Target, a DUF951 domain-containing protein from Bacillota (possibly one domain of a longer chain): MGPIQYHLNDVVELKKPHPCGNKLWIITRTGIDFGLKCQKCGHRIMIPRKTFERAVKRIVSVAENVADPNH

Starting antibody Fv: VH: QVQLLESGGGLVQPGRSLRLSCAASGFTLSDYSMHWVRQPPGKGLEWVSGSSRSGSKTVYADSVKGRFTISRDSAKNSLHLQMNSLRVEDTALYYCAKIGFSGPPVSPSLQAEGIWGQGTMVTVSS VL: AIRMTQSPSSLSASVGDRVTITCRASQSIYKLLNWYQQKPGKAPNLLIYAADLLRSGVPSRFSGSGSGTDFTLTISSLQPEDFATYYCQQTRKTPFTFGGGTKVEIK

Predicted starting complex, target first:
Amino acid sequence: MGPIQYHLNDVVELKKPHPCGNKLWIITRTGIDFGLKCQKCGHRIMIPRKTFERAVKRIVSVAENVADPNH
Amino acid sequence: QVQLLESGGGLVQPGRSLRLSCAASGFTLSDYSMHWVRQPPGKGLEWVSGSSRSGSKTVYADSVKGRFTISRDSAKNSLHLQMNSLRVEDTALYYCAKIGFSGPPVSPSLQAEGIWGQGTMVTVSS
Amino acid sequence: AIRMTQSPSSLSASVGDRVTITCRASQSIYKLLNWYQQKPGKAPNLLIYAADLLRSGVPSRFSGSGSGTDFTLTISSLQPEDFATYYCQQTRKTPFTFGGGTKVEIK
Repeated sequence: MGPIQYHLNDVVELKKPHPCGNKLWIITRTGIDFGLKCQKCGHRIMIPRKTFERAVKRIVSVAENVADPNH
Repeated sequence: QVQLLESGGGLVQPGRSLRLSCAASGFTLSDYSMHWVRQPPGKGLEWVSGSSRSGSKTVYADSVKGRFTISRDSAKNSLHLQMNSLRVEDTALYYCAKIGFSGPPVSPSLQAEGIWGQGTMVTVSS
Repeated sequence: AIRMTQSPSSLSASVGDRVTITCRASQSIYKLLNWYQQKPGKAPNLLIYAADLLRSGVPSRFSGSGSGTDFTLTISSLQPEDFATYYCQQTRKTPFTFGGGTKVEIK
């Protein structure tokens, strides 16, 4: 069992809903900070990786489900 | 308006080749893994092939390995399926698809998960 | 490849009935499962993704449940427009296999 990997354009469900009522967010940046964009209203946030990992309920969709080598 | 439009189907004899095309409009194919799915008349859905975003990794159902090749043309924003050594059992409606929930969030067209084309019919018969 | 076993292969039901369709994976797919509705002559139409999330615009009488290997699509009160064939599909790993389908017919 390896660590969960998150990729650009993956969609995650967060534990808390955005004020617009939606819980789904698109990953717009990975690394030491994560960029996220609310799937419904487009609001963008940047949060530290550890904060993101604690906030994620699950991965809902992956943009890359046939991965390139070394990506 | 988000659309996938397949073409290139037709009637061919066993052993011959066809090349299917899938043109995308309203979104950029190179942002997503893309897939071919087929459905023989009156039968269920069968996943055929998939391509990574760049096209550098391709995967195939066992039934088509060695005969079919999935590819992309990023300049034309299109996906292709080269089908060689066709068999009667390859007869099916072939769909191009973006599988799963993904896409830019604020576009109503791109919020439509599971974007599929209308399909292009391939008939392999003597 | 992950095999998807869908049951029943067909069923007959009346308007207003509660209908359940099951899908079993040969190994865990977590919640990475889609449900589709397909009417004759049309492309499959996604109803539910990630096992239990309703696609926007899909009526609330449709629901999905399950995790791991066992999954259920439920229609709480069948409507005339729901007579169709339903497919599950795992999206955990390639090949992204489909279940064999369930044809829902008028009794």

The site on the target comprised strand residues Asn9, Val11, Leu24, Ile26, Lys37 and Arg58 through Ser61, together with loop residues Gln39 and Val62 through Pro69. Numbering runs sequentially along each chain and follows no antibody scheme. None of these binders was made or tested; every structure and binding effect is a prediction.

The first variant combined heavy S33Q, heavy K57R and light Y30W, which in the model probably raised affinity. The starting Fv had no reliable docking position, whereas this one did. In CDR-H1, heavy Gln33 hydrogen-bonded to the backbone of target Ala63 and packed against Val66. Heavy Arg57 in CDR-H2 only grazed target Val66 and Ala67, as light Trp30 in CDR-L1 did target Ile59. Glutamine's longer reach may have helped, but the three effects could not be separated. All were kept, making this the best design so far.

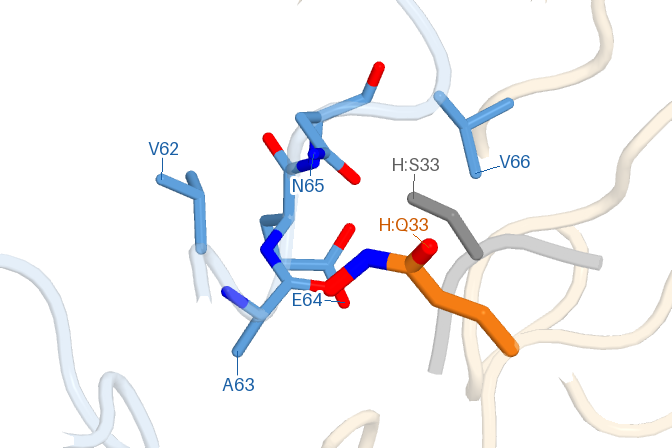
Heavy S33Q beside target Val62 through Val66, with the old side chain gray, the new one orange and target residues blue. Throughout, dashed lines are the polar contacts of just the one model drawn; the text goes by what most predictions agree on, which may be fewer bonds.

With light L53S and K93R, the Fv was predicted to bind much more loosely than the best design so far. Light Leu53 in CDR-L2 had rested on target Val60, and light Lys93 in CDR-L3 had brushed target Asn65; now no dependable pose emerged. Losing a hydrophobic contact to serine was a plausible cause, though arginine may have contributed. Both were dropped.

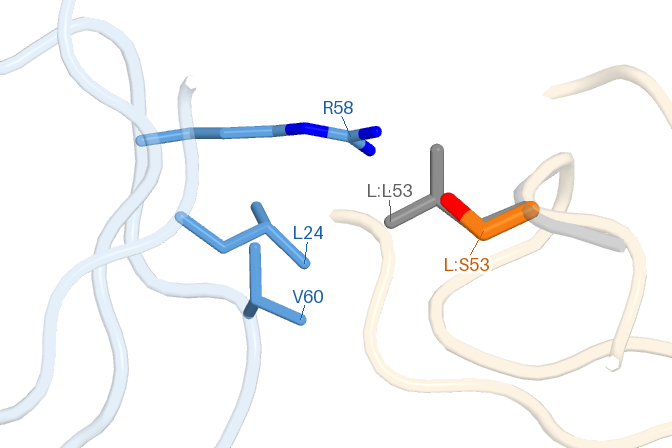
Light L53S laid onto the earlier pose, near target Leu24, Arg58 and Val60.

Computed affinity after heavy P104H was essentially unchanged. At this CDR-H3 position, proline had skimmed target Asn9 and histidine skimmed Ile26, so neither offered much. Heavy Gln111 gained a hydrogen bond to the backbone of target Gln39, while heavy Phe101 lost its packing on target Val60, perhaps an even trade. Proline stayed.

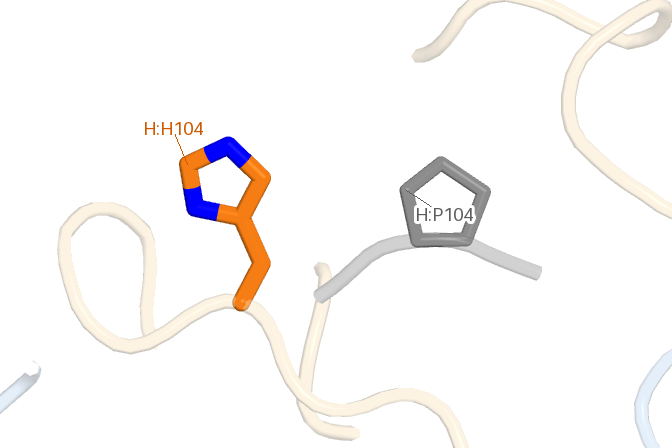
Heavy P104H, with the old binder laid onto the new pose and no target residue close enough to draw.

The heavy V59A variant was predicted to outperform the best design so far. Valine in CDR-H2 had packed on target Val66, while alanine only lightly touched Val66, Ala67 and Asp68. Elsewhere, heavy Gln33 gained a hydrogen bond to the backbone of target Asn65, and light Thr94 one to that of target Ala67. The smaller side chain may have let the target loop settle where its backbone could be bonded. Alanine was carried forward.

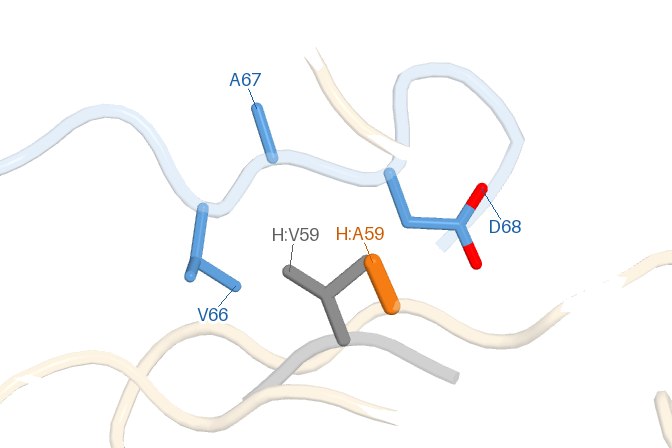
Heavy V59A beside target Val66, Ala67 and Asp68.

According to the model, heavy T58I, heavy F101W and light L53V together probably cut affinity sharply. Heavy Thr58 had been marginal, just reaching target Val66 through Asp68. Heavy Phe101, however, had packed on target Val11, Gln39, Val60 and Ser61, with a backbone hydrogen bond to Ser61, and light Leu53 had also covered target Val60. The variant had no convincing pose. Reshaping two side chains on one patch could have spoiled the fit, but blame could not be assigned, and none was kept.

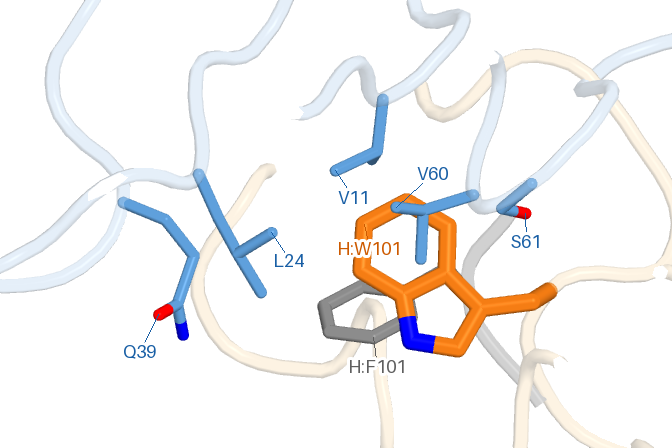
Heavy F101W laid onto the earlier pose, among target Val11, Leu24, Gln39, Val60 and Ser61.

For light L32I, the prediction was much looser binding. This CDR-L1 leucine had packed on target Val60, and with isoleucine the Fv no longer docked reliably. The two are equally large and similarly hydrophobic, so shape was the likely issue: isoleucine branches at the beta carbon, close to the backbone. Leucine remained.

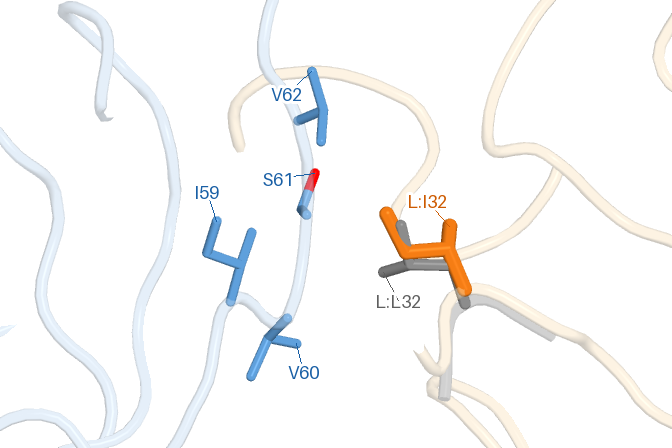
Light L32I beside target Ile59, Val60, Ser61 and Val62.

Following heavy F101D and S102L, modelled affinity came out higher. Heavy Asp101 barely reached target Ser61, giving up the phenylalanine's contacts. Next door, where serine had made no lasting contact, heavy Leu102 packed on target Val11, Val60 and Ser61 and made backbone hydrogen bonds to Gln39 and Ser61. In effect, the hydrophobic anchor of CDR-H3 moved along by one residue, and leucine seemed to suit the two target valines.

Heavy Arg53 also exchanged a salt bridge with target Glu64 for packing on Asn9. Heavy Gln33 lost its bonds to the backbone of target Asn65 and Val66, while light Thr94 paired backbone to backbone with target Asn65. The two substitutions, whose effects were not separated, went forward together.

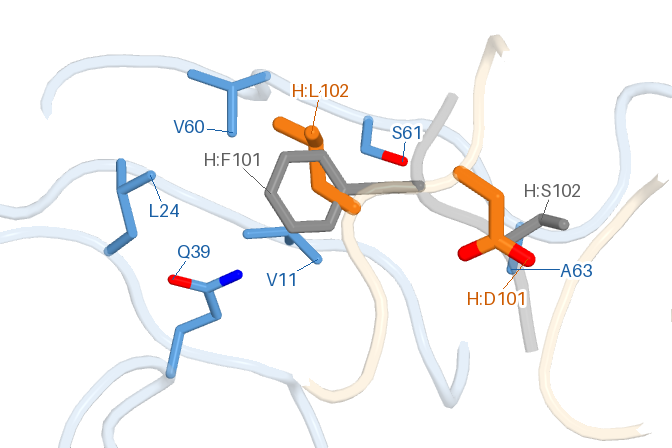
Heavy F101D and S102L among target Val11, Leu24, Gln39, Val60, Ser61 and Ala63.

A variant with heavy A59G and L102W was predicted to fall far short of the best design so far. Heavy Ala59 had by then packed on target Ala67, whereas glycine only grazed Val66 and Ala67. Heavy Trp102 lay on target Val11, Leu24 and Gln39, without leucine's packing on Val60 and Ser61 or its backbone bonds. Light Tyr49 and Leu53 picked up target Val60, but light Arg92 lost its backbone bond to target Asn65. The indole may have been too bulky to seat the loop, though glycine could have cost something too. Neither was retained.

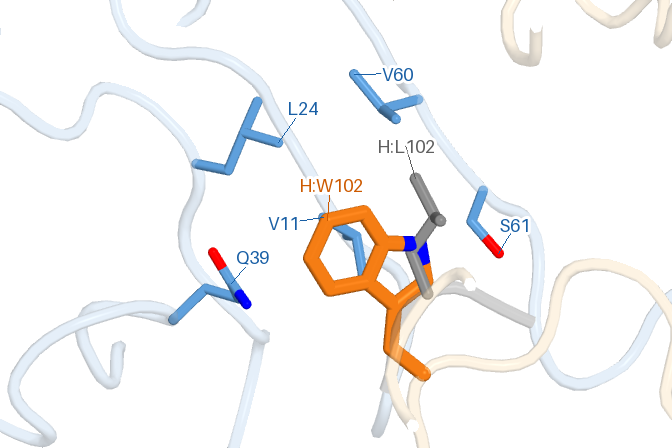
Heavy L102W among target Val11, Leu24, Gln39, Val60 and Ser61.

In the model, heavy G50E probably lowered affinity a great deal. The CDR-H2 glycine had just touched target Val66, and glutamate left no credible pose. There was presumably little room for a charged side chain beside that valine, and glycine was kept.

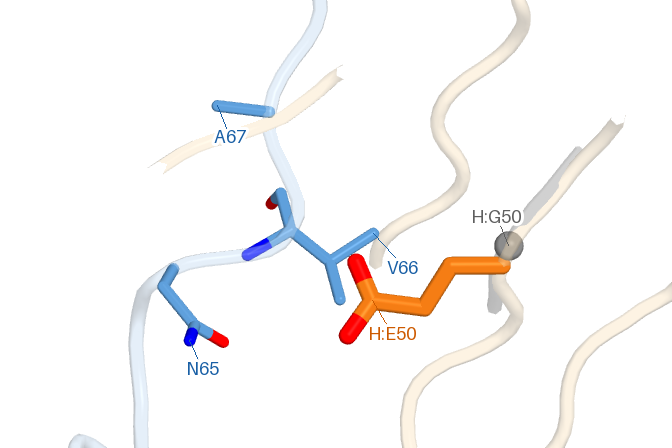
Heavy G50E laid onto the earlier pose, near target Asn65, Val66 and Ala67.

With heavy P104T and light K31E, the Fv was expected to bind more tightly. Heavy Thr104 remained peripheral, brushing target Ile26 as proline had, and now Lys37 as well. Light Lys31 in CDR-L1 had packed on target Arg58, putting two positive charges close together; glutamate kept the packing and removed the clash of charges. Light Leu53 also gained contact with target Leu24. Relieved repulsion was the more obvious explanation, although it was not isolated. Both substitutions joined the best design so far.

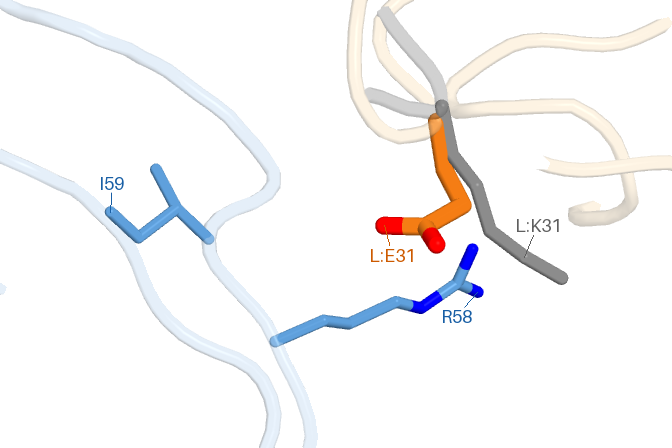
Light K31E beside target Arg58 and Ile59.

Predicted affinity following heavy G100R was far lower. This CDR-H3 glycine had made a backbone hydrogen bond to target Ser61, and with arginine no trustworthy pose was found. Such a close approach may have required the absence of a side chain, or glycine's backbone freedom. The substitution was discarded.

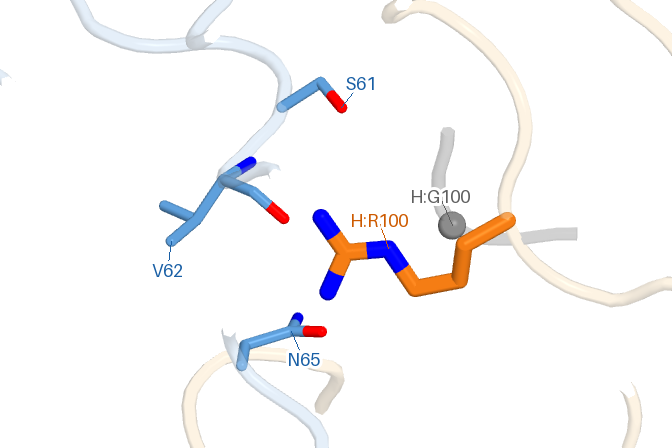
Heavy G100R near target Ser61, Val62 and Asn65.

The variant carrying heavy Q33A, R57T and P105R did much worse in prediction than the best design so far. Heavy Gln33 had hydrogen-bonded to target Asn65 and packed on Val66, both of which alanine scarcely touched. Heavy Thr57 packed on target Val66 and Ala67 but lacked arginine's bond to the Val66 backbone. Heavy Arg105 only skimmed target Ile26 and Gln39, where proline had packed on Gln39.

Heavy Leu102 also lost its bond to target Gln39 and its packing on Val60, and light Arg92 its bond to target Asn65. New contacts from heavy Gly100 to target Asn65, and heavy Thr104 to target Asn9 and Lys37, apparently did not compensate. All three substitutions were set aside.

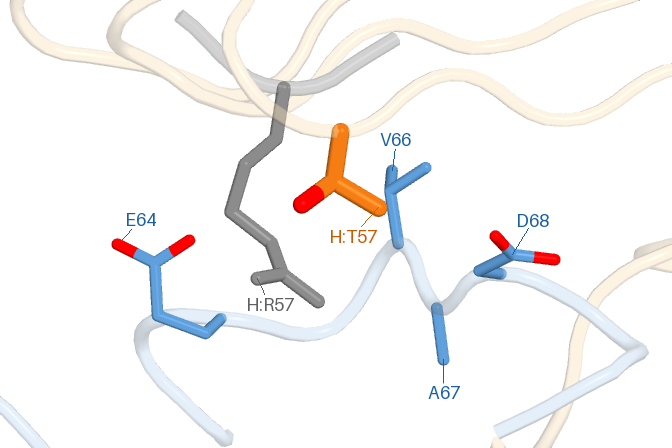
Heavy R57T beside target Glu64, Val66, Ala67 and Asp68.

By the model's account, heavy G100Y with light W30D probably weakened binding severely. Heavy Gly100 had bonded to target Ser61 and light Trp30 had packed on target Ile59, but this variant had no settled pose. Tyrosine may have crowded the backbone contact, as inferred for arginine, and aspartate was a poor chemical match for an isoleucine. Either might have sufficed, and neither was adopted.

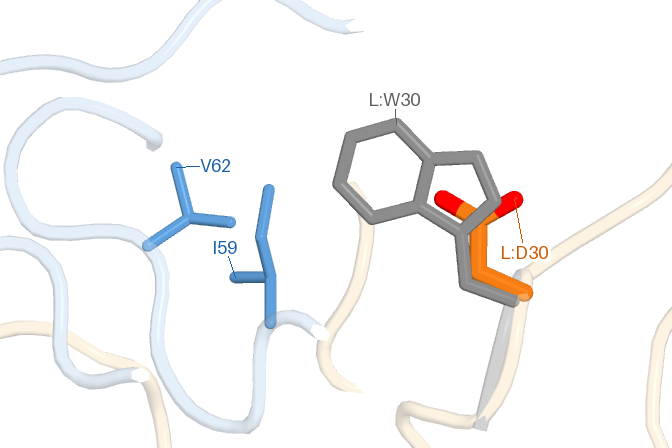
Light W30D laid onto the earlier pose, near target Ile59 and Val62.

Heavy A59V and light W30Y, both returns to the starting residue, gave much looser predicted binding. Heavy Val59 packed on target Val66 instead of Ala67. Light Tyr30 held no steady contact, although light Leu32 took up target Ile59. Heavy Gln33 and light Thr91 lost their hydrogen bonds to target Asn65, and light Leu53 left target Leu24. The damage thus seemed to spread across the interface, and both reversions were dropped.

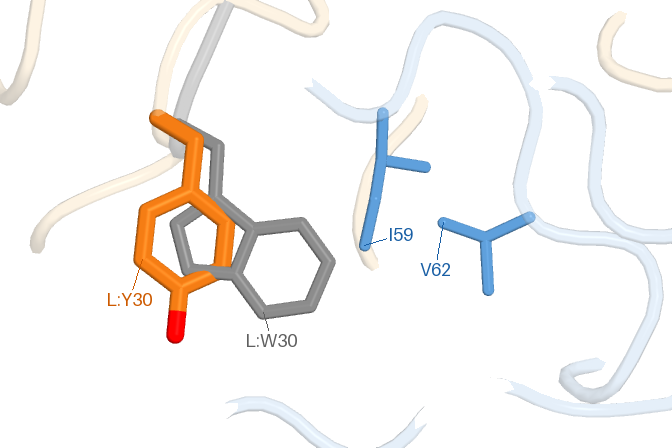
Light W30Y near target Ile59 and Val62.

After heavy L102F, heavy G103D and light F96R, computed affinity was much lower. The pose shifted, and none of the new residues held a steady contact. Gone were the anchoring by heavy Leu102, the backbone bond from heavy Gly103 to target Gln39, and the packing of light Phe96 on target Asn65. Contacts from heavy Gly100, heavy Pro105 and light Thr94 went too, against new packing of heavy Gln111 on target Ser61 and light Leu53 on target Val60. With three contact residues changed at once, no single cause stood out, and none was carried on.

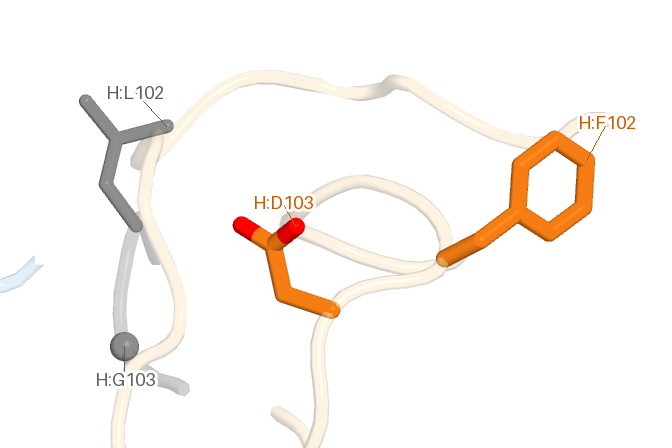
Heavy L102F and G103D, with the old binder laid onto the new pose and no target residue close enough to draw.

On its own, heavy A59V was predicted to perform far below the best design so far. Valine again packed on target Val66 in place of Ala67. Heavy Gln33 and light Thr94 lost their bonds to target Asn65, and light Leu53 its contact with target Leu24. Two extra methyl groups seemed enough to displace the target loop, consistent with the earlier gain from alanine. This also meant that the double reversion said little about light Tyr30. Alanine stayed.

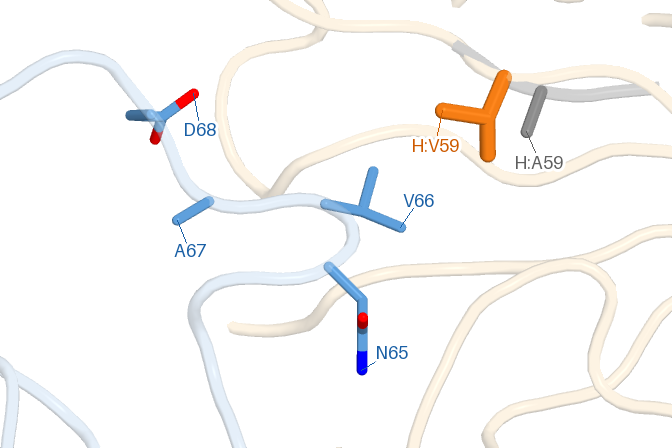
Heavy A59V beside target Asn65, Val66, Ala67 and Asp68.

The model suggested that heavy S51R with D101N probably lowered affinity. Heavy residue 51 in CDR-H2 only brushed target Val66 before and after, and heavy Asn101 lost aspartate's faint touch on target Ser61. Light Leu32 gained packing on target Val62, but heavy Pro105 left target Gln39 and light Arg92 lost its bond to target Asn65. The direct contacts did not explain the decline, and the pair was not kept.

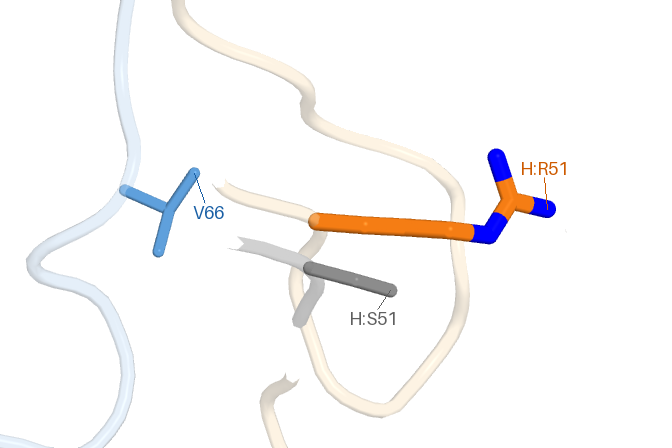
Heavy S51R near target Val66.

For heavy R53F with light R92N and F96L, the prediction was far looser binding. Heavy Arg53 had packed on target Asn9, while light Arg92 and Phe96 in CDR-L3 had held target Asn65 by a backbone bond and by packing, respectively. No reliable pose remained. Disturbing two neighbors of target Asn65 was one possible reason, but heavy Phe53 could not be excluded, and all three were dropped.

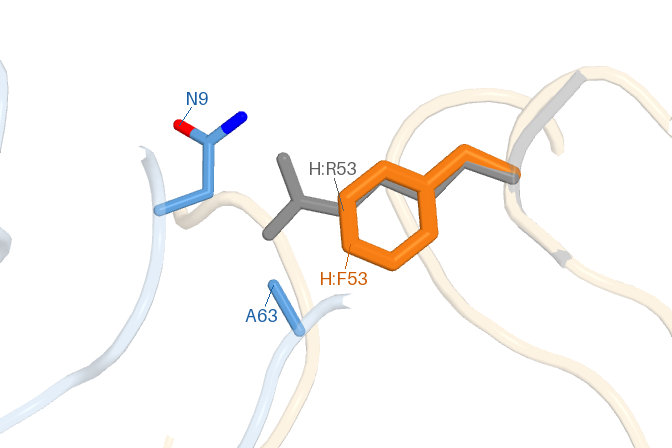
Heavy R53F laid onto the earlier pose, near target Asn9 and Ala63.

The best design overall was therefore the tenth variant, carrying heavy S33Q, K57R, V59A, F101D, S102L and P104T with light Y30W and K31E. It had a confidently modelled interface and was predicted to bind far better than the starting Fv.

Final sequence: VH: QVQLLESGGGLVQPGRSLRLSCAASGFTLSDYQMHWVRQPPGKGLEWVSGSSRSGSRTAYADSVKGRFTISRDSAKNSLHLQMNSLRVEDTALYYCAKIGDLGTPVSPSLQAEGIWGQGTMVTVSS VL: AIRMTQSPSSLSASVGDRVTITCRASQSIWELLNWYQQKPGKAPNLLIYAADLLRSGVPSRFSGSGSGTDFTLTISSLQPEDFATYYCQQTRKTPFTFGGGTKVEIK

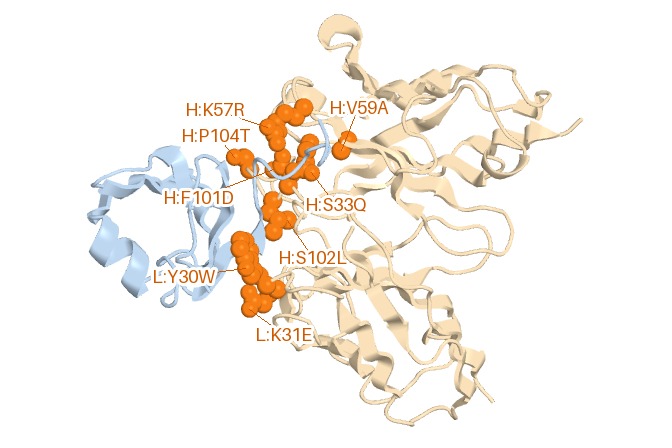
The whole final complex, with the target pale blue, the binder pale orange and side chains that differ from the start as orange spheres.

The predictions favored a binder that gripped two neighboring parts of this target. The first was the surface around target Val11, Val60 and Ser61, which suited a medium-sized aliphatic anchor, heavy Leu102. Heavy Gly100, Leu102 and Gly103 supplied backbone hydrogen bonds to target Ser61 and Gln39, and heavy Pro105 packed on Gln39. The light chain completed the cover, with Leu32 and Ala50 on target Val60, Leu53 on target Leu24 and Trp30 on target Ile59. Beside target Arg58, the model favored acidic company: light Glu31 packed against it and light Asp52 formed a salt bridge.

The second was the target loop from Asn65 to Asp68, which called for hydrogen-bonding partners and room to settle. Heavy Gln33 and light Thr91, Arg92 and Thr94 bonded to target Asn65, with light Phe96 packed against it. Heavy Arg57 bonded to the backbone of target Val66, heavy Ala59 rested on target Ala67, and heavy framework Lys65 formed a salt bridge with target Asp68.

The clearest things to avoid, each predicted to be very costly on its own, were glutamate at heavy 50, arginine at heavy 100, valine at heavy 59 and isoleucine at light 32. Aromatics at heavy 102 and smaller residues at light 53 also appeared unfavorable, though only in combination with other substitutions. Throughout, the predictions favored side chains that fitted closely while leaving the target's backbone within reach.